An exposed helix bearing acidic side chains, a small nonpolar patch beside it, and loops carrying positive charge: a binder for this site had to suit all of them at once, while repaying the cost of stripping water from any polar group it covered. The target was the PDZ domain of a probable periplasmic DegP-like serine endoprotease from Hahella chejuensis, and the binder was a helical miniprotein of 84 residues.

Target sequence: LKDTGAVKRGWLGVLIQEVNKDLAESFNLNKPRGALVAQVMKGSPADKAGLQPGDVIVSYNGNEIGLSSELPHLVGRTSPGQKASMKVVRRG

Starting binder sequence: HHHEHERRALIRIARAIFDIILEIMYSLYERVERLRDRLRRRLSERERERLDREFDEISREIMKLIISMYKLRARVMRAIRRLQ

Predicted structure:
Amino acid sequence: LKDTGAVKRGWLGVLIQEVNKDLAESFNLNKPRGALVAQVMKGSPADKAGLQPGDVIVSYNGNEIGLSSELPHLVGRTSPGQKASMKVVRRG
Amino acid sequence: HHHEHERRALIRIARAIFDIILEIMYSLYERVERLRDRLRRRLSERERERLDREFDEISREIMKLIISMYKLRARVMRAIRRLQ
């Protein structure tokens, strides 16, 4: 797991998708959870933070992510310039 | 018992094969993005927008393949675990 840096309020610059049972198993997650990064927009906060396609974001600012749809809400609550942390599973 | 040892070895071998394939696919993804960067330097803003639409589609297709490979890795390892 890796922590990554701050993001701007309401925007991270990623396209995400659900983590189903097969993906969870492949990444050694105990259950289907997290947000799989399908794409990282060049120059975005995610790109600058070192997120890569294929990463699974499992927590944001200490909040565990169950459904991938939770990530946009958590990101939206981050104030501009505020430091944020993420835990990421990369390549399993 | 020796069947469990053999099964764990097969899982490691299968994992290693898929990890190599995934590494190659990520390298392909990165090289496609580098090609986009090279081509963009010679283009107008309108041409860059067209190029970006095409390359976004190519990159999404490669990512779909990577995601499918992760799913396949899980299925193969599960099948090995179910031996006996």

All structures were predicted, and all effects on binding were computed from them rather than measured.

At the start, the binder's second helix made most of the contacts. Its M63, I67 and Y70 covered nonpolar groups, while R75, R78 and R81 formed salt bridges to the target's acidic pair, D22 and E25. Each round substituted binder residues in the best design so far and was judged against it.

The first round combined Y29L and M63L. Carrying these, the binder was predicted to attach much less firmly. Y29 in the first helix had rested on the target's P53, and M63 in the second on A38 and P53. With the leucines, no reliable bound arrangement emerged. Leucine may have lacked the ring's breadth or methionine's flexible reach, but the effects could not be separated. Both were dropped.

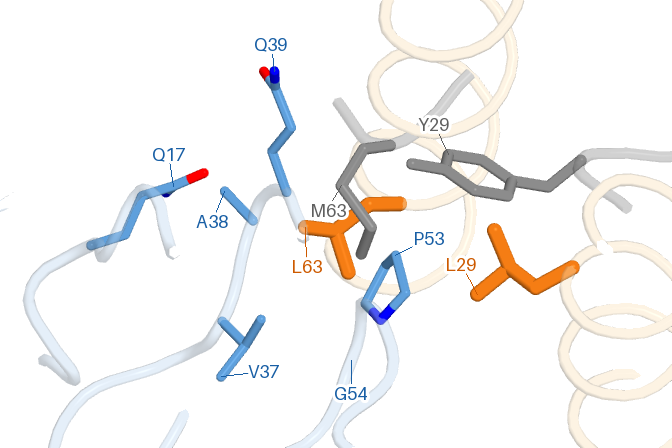
M63L and Y29L near target A38 and P53, with old side chains in gray, new ones in orange and target residues in blue. Dashes in these pictures mark polar contacts in a single prediction; the text follows the consensus of the predictions, so the two can differ.

Next came Y26D with Y70Q. The modelled complex was likely looser than with the best design so far. Both binder tyrosines had lain against the target's R91, and Y70 also against S26 and F27. The variant could not be placed with confidence and was set aside. Aromatic rings offer broad surfaces to arginine and phenylalanine, which smaller polar groups presumably could not replace.

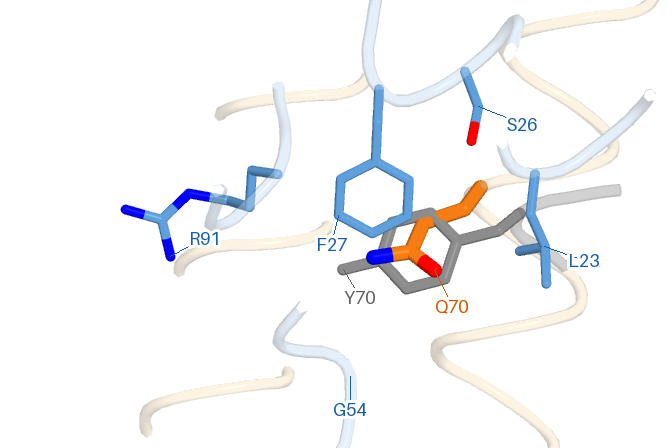
Y70Q with target L23, S26, F27 and R91.

The R60W variant probably bound less strongly, according to the prediction. R60, in the second helix, had only grazed the target's Q39, and with tryptophan the binder's placement became uncertain. So faint a contact hardly explained the loss, though the bulky ring may have been difficult to accommodate. Arginine stayed.

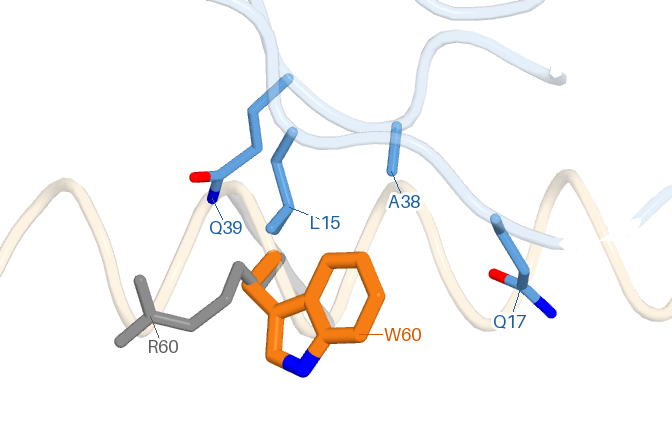
R60W beside target Q17, A38 and Q39.

With D56T, the binder was expected to attach about as firmly as before. Either side chain merely brushed the target's Q39, suggesting that the charge here mattered little. The binder's R73 gained a hydrogen bond to the backbone of target R91 without evident benefit, and the substitution was not kept.

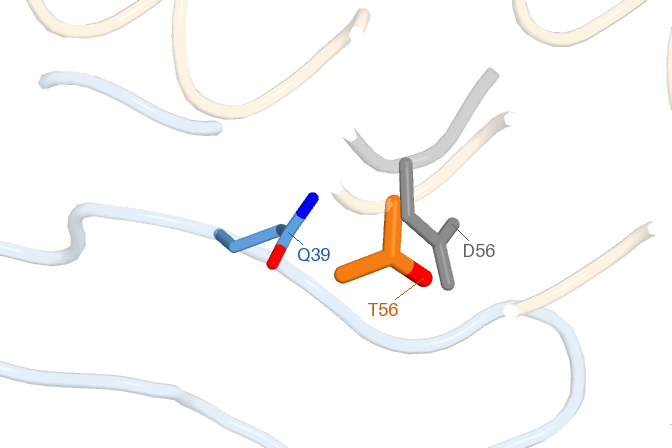
D56T near target Q39.

For I11R with R42L, the computed complex was likely no different in strength. Neither first-helix position touched the target consistently, before or after. Elsewhere, binder Y70 picked up target L23, while R73 and A74 each gave up a contact with target S26. Neither substitution was retained.

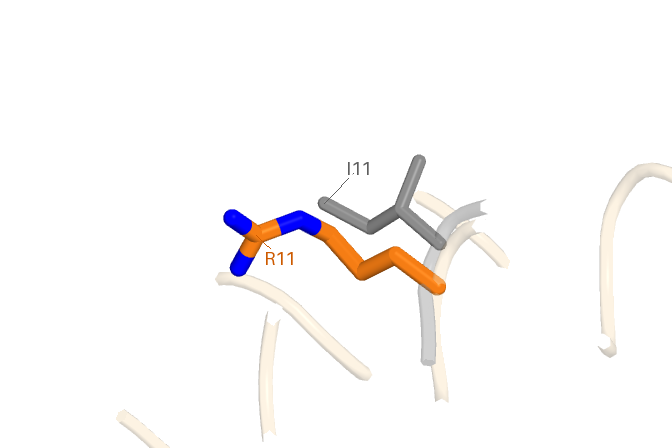
I11R, with no target residue close enough to be drawn.

The variant pairing R73L with A74L was predicted to bind far less strongly. R73 had hydrogen-bonded to the target's S26, including its backbone, and A74 had sat against D22, E25 and S26 on the target helix. No dependable model of the complex resulted. Leucine's side chain cannot form hydrogen bonds, and it is much larger than alanine's, so lost bonding, crowding or both could have been responsible. The pair was discarded.

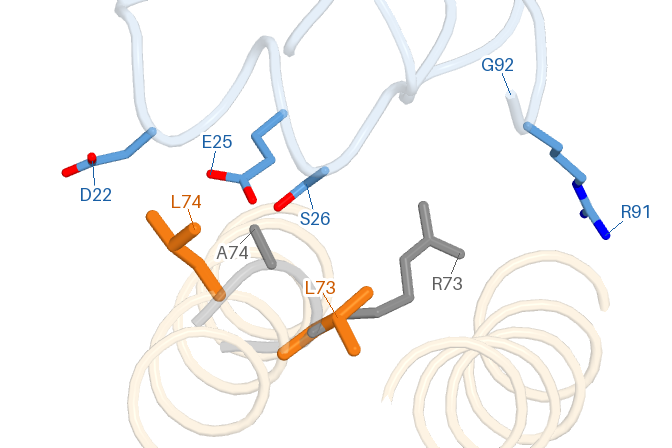
A74L and R73L with target D22, E25, S26 and R91.

Carrying K71E, the binder was predicted to attach more firmly. Lysine had lain against the target's D22 and L23. Glutamate preserved that packing and added a hydrogen bond to N20, in the loop just before the target helix. Charge alone would have argued against an acid next to D22, but the new bond apparently outweighed any repulsion. This became the best design so far.

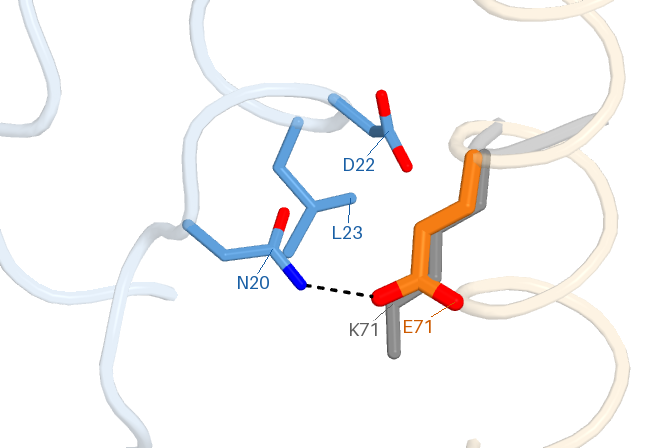
K71E with target N20, D22 and L23.

D56Q and A74Y followed, and the modelled complex was likely much looser. D56 had hardly reached the target's Q39, whereas A74 fitted against D22 and E25. The variant had no trustworthy bound position and was rejected. Crowding by tyrosine was a plausible cause, consistent with the earlier leucine at 74, although neither had been tested alone.

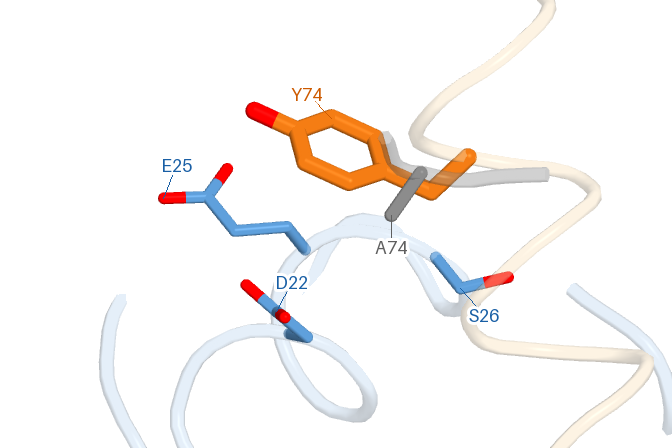
A74Y with target D22, E25 and S26.

On prediction, the R73Q variant probably bound less strongly. Arginine's hydrogen bonds to the target's S26 gave way to a glancing contact, and the salt bridge from binder R75 to target D22 also disappeared. Glutamine can donate hydrogen bonds too, but it seemed too short to make them here. R73 remained.

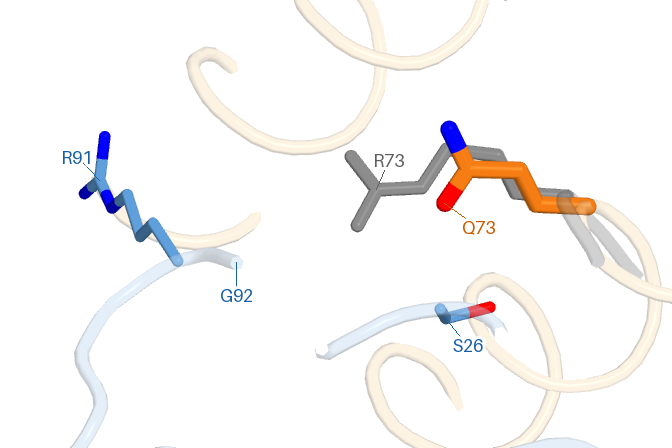
R73Q near target S26, R91 and G92.

With Y26S, the binder was expected to attach much less firmly. The tyrosine ring had packed against the target's R91, which serine scarcely reached. Serine kept a hydroxyl but lost the ring and its length, suggesting that a large surface against this arginine mattered, as the earlier pair containing Y26D had also hinted. Tyrosine was retained.

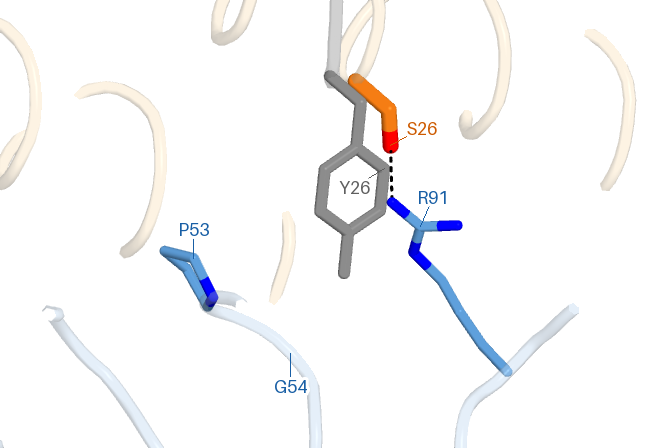
Y26S with target P53, G54 and R91.

When D37E was combined with A74G, the computed complex was likely tighter than with the best design so far. D37, in the first helix, had been in marginal contact with the target's K42, and glutamate found no lasting partner. Glycine only skimmed target D22, E25 and S26, where alanine had packed on the acidic pair.

The new contacts lay elsewhere: binder R15 hydrogen-bonded to the backbones of target S26 and R91, and binder Y26 to that of P53. Meanwhile, the binder's Y29, M63 and I67 lost packing on P53, A38 and L23, respectively. Removing a methyl group may have let the binder settle differently, but neither substitution could be credited alone. Both were carried forward.

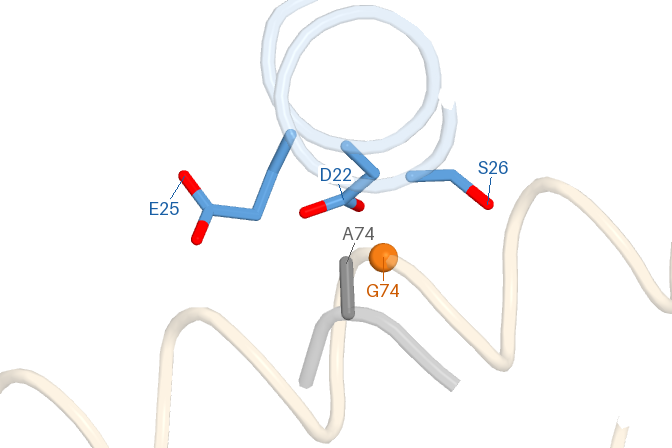
A74G with target D22, E25 and S26.

The R60Q variant was predicted to bind about as strongly. Arginine by now packed against the target's Q39, and glutamine did likewise, so the positive charge appeared unnecessary. The best design so far was unchanged.

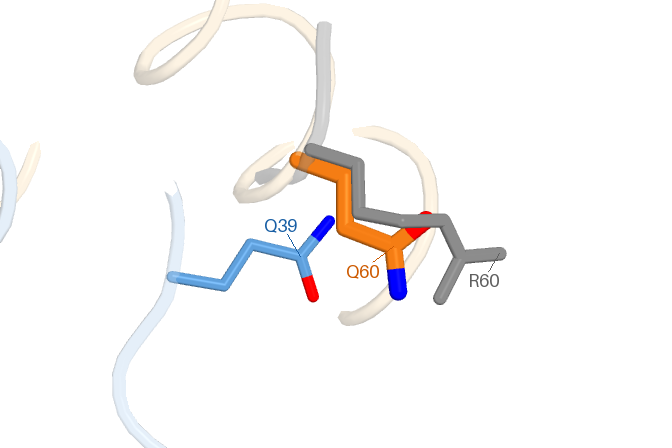
R60Q beside target Q39.

Carrying R60Q together with R73I, the binder was predicted to attach far less firmly. Q60 added a hydrogen bond to the target's Q39. Isoleucine, however, could only rest on target S26, where R73 had hydrogen-bonded to that residue and to the backbone of R91. The binder's R15 and Y70 also lost contacts with R91. Since R60Q alone had been neutral, R73I was the likely cause, and the pair was dropped.

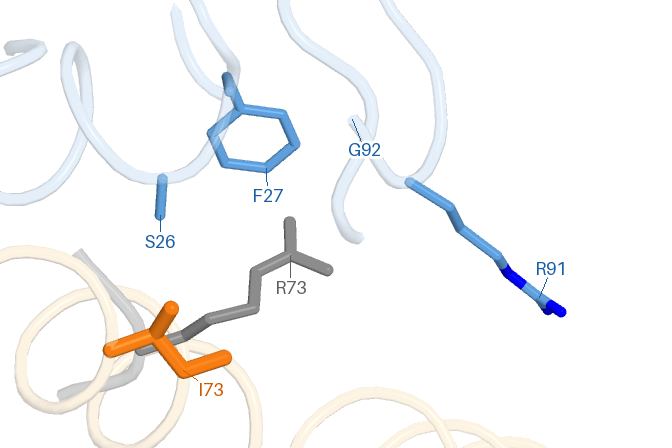
R73I with target S26, F27, R91 and G92.

With R15Q and R60P, the modelled complex was likely about as tight as before. Q15 lost arginine's hydrogen bonds to the backbones of target S26 and R91 and only grazed N28. Proline, though usually disruptive in a helix, still packed on target Q39. The binder's Y29, M63 and I67 gained packing on P53, A38 and Q17, respectively, perhaps offsetting the lost bonds. Neither substitution was adopted.

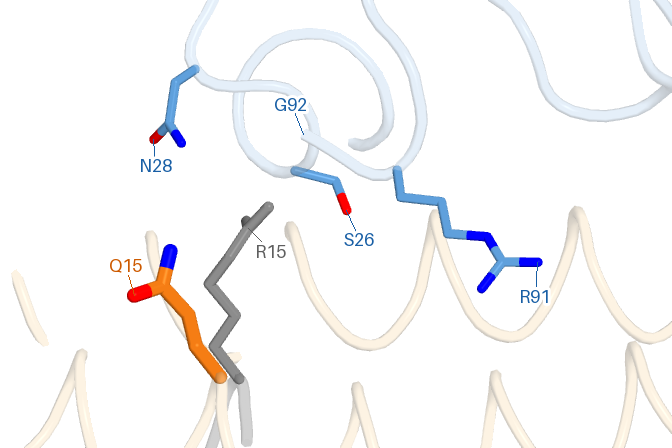
R15Q near target S26, N28 and R91.

The variant with Y70Q and E71D probably bound far less strongly, as modelled. Q70 kept the backbone hydrogen bond to the target's S26 and the packing on F27, but no longer covered R91. D71 reproduced glutamate's contacts, including the bond to target N20. Binder Y26 lost its bond to P53, and new salt bridges from binder E30 and E37 to target R91 and K42 did not compensate. The contacts pointed toward the missing ring, although E71D could not be cleared. Both were rejected.

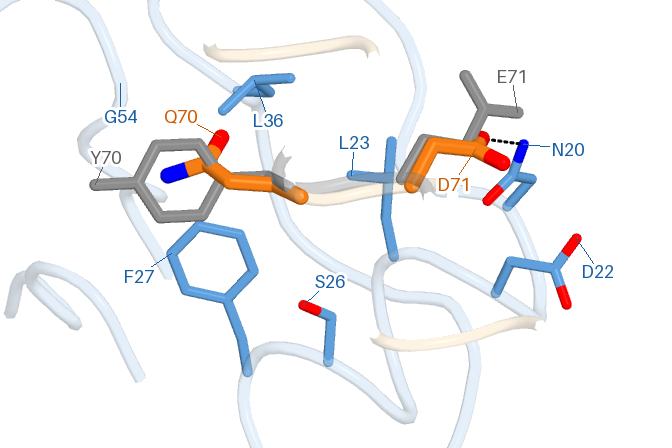
Y70Q and E71D with target N20, D22, L23, S26 and F27.

With R34A, the binder was expected to attach with much the same firmness. This first-helix position had no stable contact with the target as either residue, so there was little to gain or lose. Arginine was left in place.

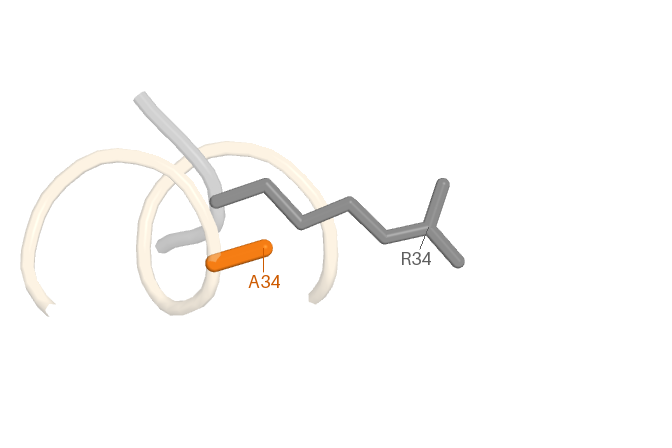
R34A, with no target residue near enough to be drawn.

For R60Q with R75Y, the predicted complex was likely tighter. Q60 packed on the target's Q39 and Y75 on D22, just as the arginines had. The earlier neutral result for R60Q pointed to R75Y as the source of the gain, though the contacts did not explain it. R75 had already lost its salt bridge, and a ring may simply have made a better packing surface. Both substitutions entered the best design so far.

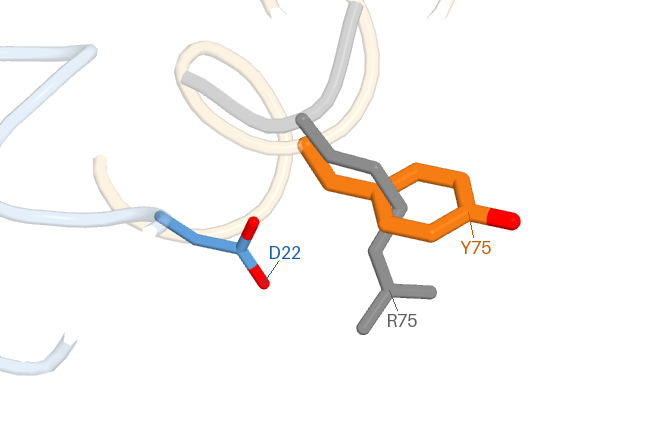
R75Y beside target D22.

The variant combining E47S and M77L was computed to bind about as strongly. In the second helix, position 47 stayed clear of the target, while leucine at 77 lay against the target's E25 as methionine had. Either nonpolar side chain seemed adequate, and the pair was not kept.

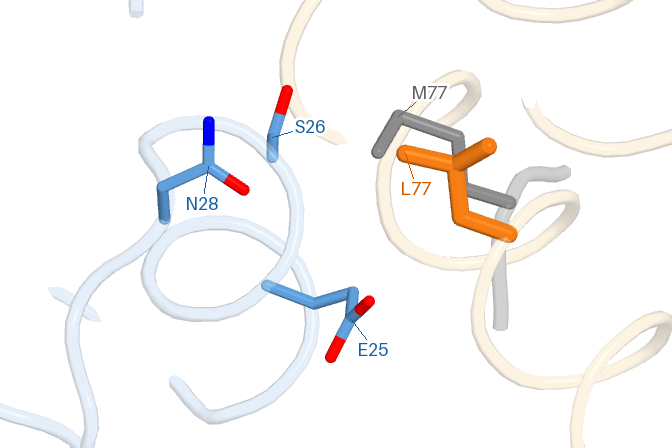
M77L with target E25, S26 and N28.

The best design overall carried D37E, R60Q, K71E, A74G and R75Y. It had a confidently modelled interface and was predicted to bind far more strongly than the starting design.

Final binder sequence: HHHEHERRALIRIARAIFDIILEIMYSLYERVERLRERLRRRLSERERERLDREFDEISQEIMKLIISMYELRGYVMRAIRRLQ

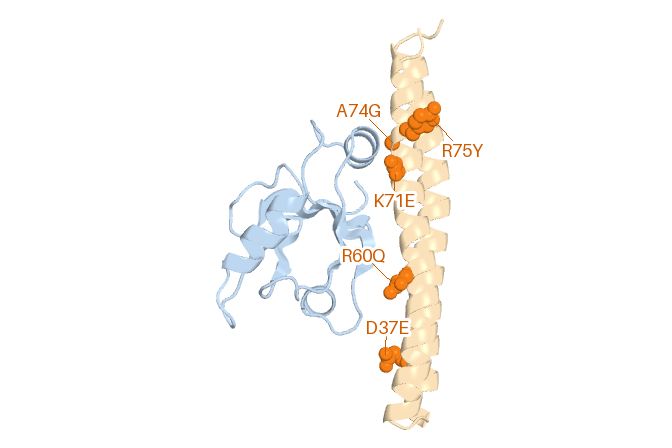
The whole final complex, with the target in pale blue, the binder in pale orange and side chains that differ from the start as orange spheres.

For this target, the predictions favored aromatic rings at binder positions 26 and 70, against the target's R91, and a long hydrogen-bond donor, arginine, at 73 to reach S26 and the R91 backbone. They also favored glutamate at 71 to bond with target N20, tyrosine at 75 against D22 and, less certainly, a very small residue at 74 facing the target helix.

Around these, the binder's nonpolar M63 and I67 covered target P53, L36 and A38. Binder R78 and R81 paired with target D22 and E25, and binder E23 and E33 with target R91 and K42, although these salt bridges were never tested by substitution. Position 60 accepted glutamine but not tryptophan, and changes away from the interface made little predicted difference. The models argued against small or polar replacements for the tyrosines, shorter or nonpolar residues at 73 and, tentatively, bulk at 74 or leucines at 29 and 63 together.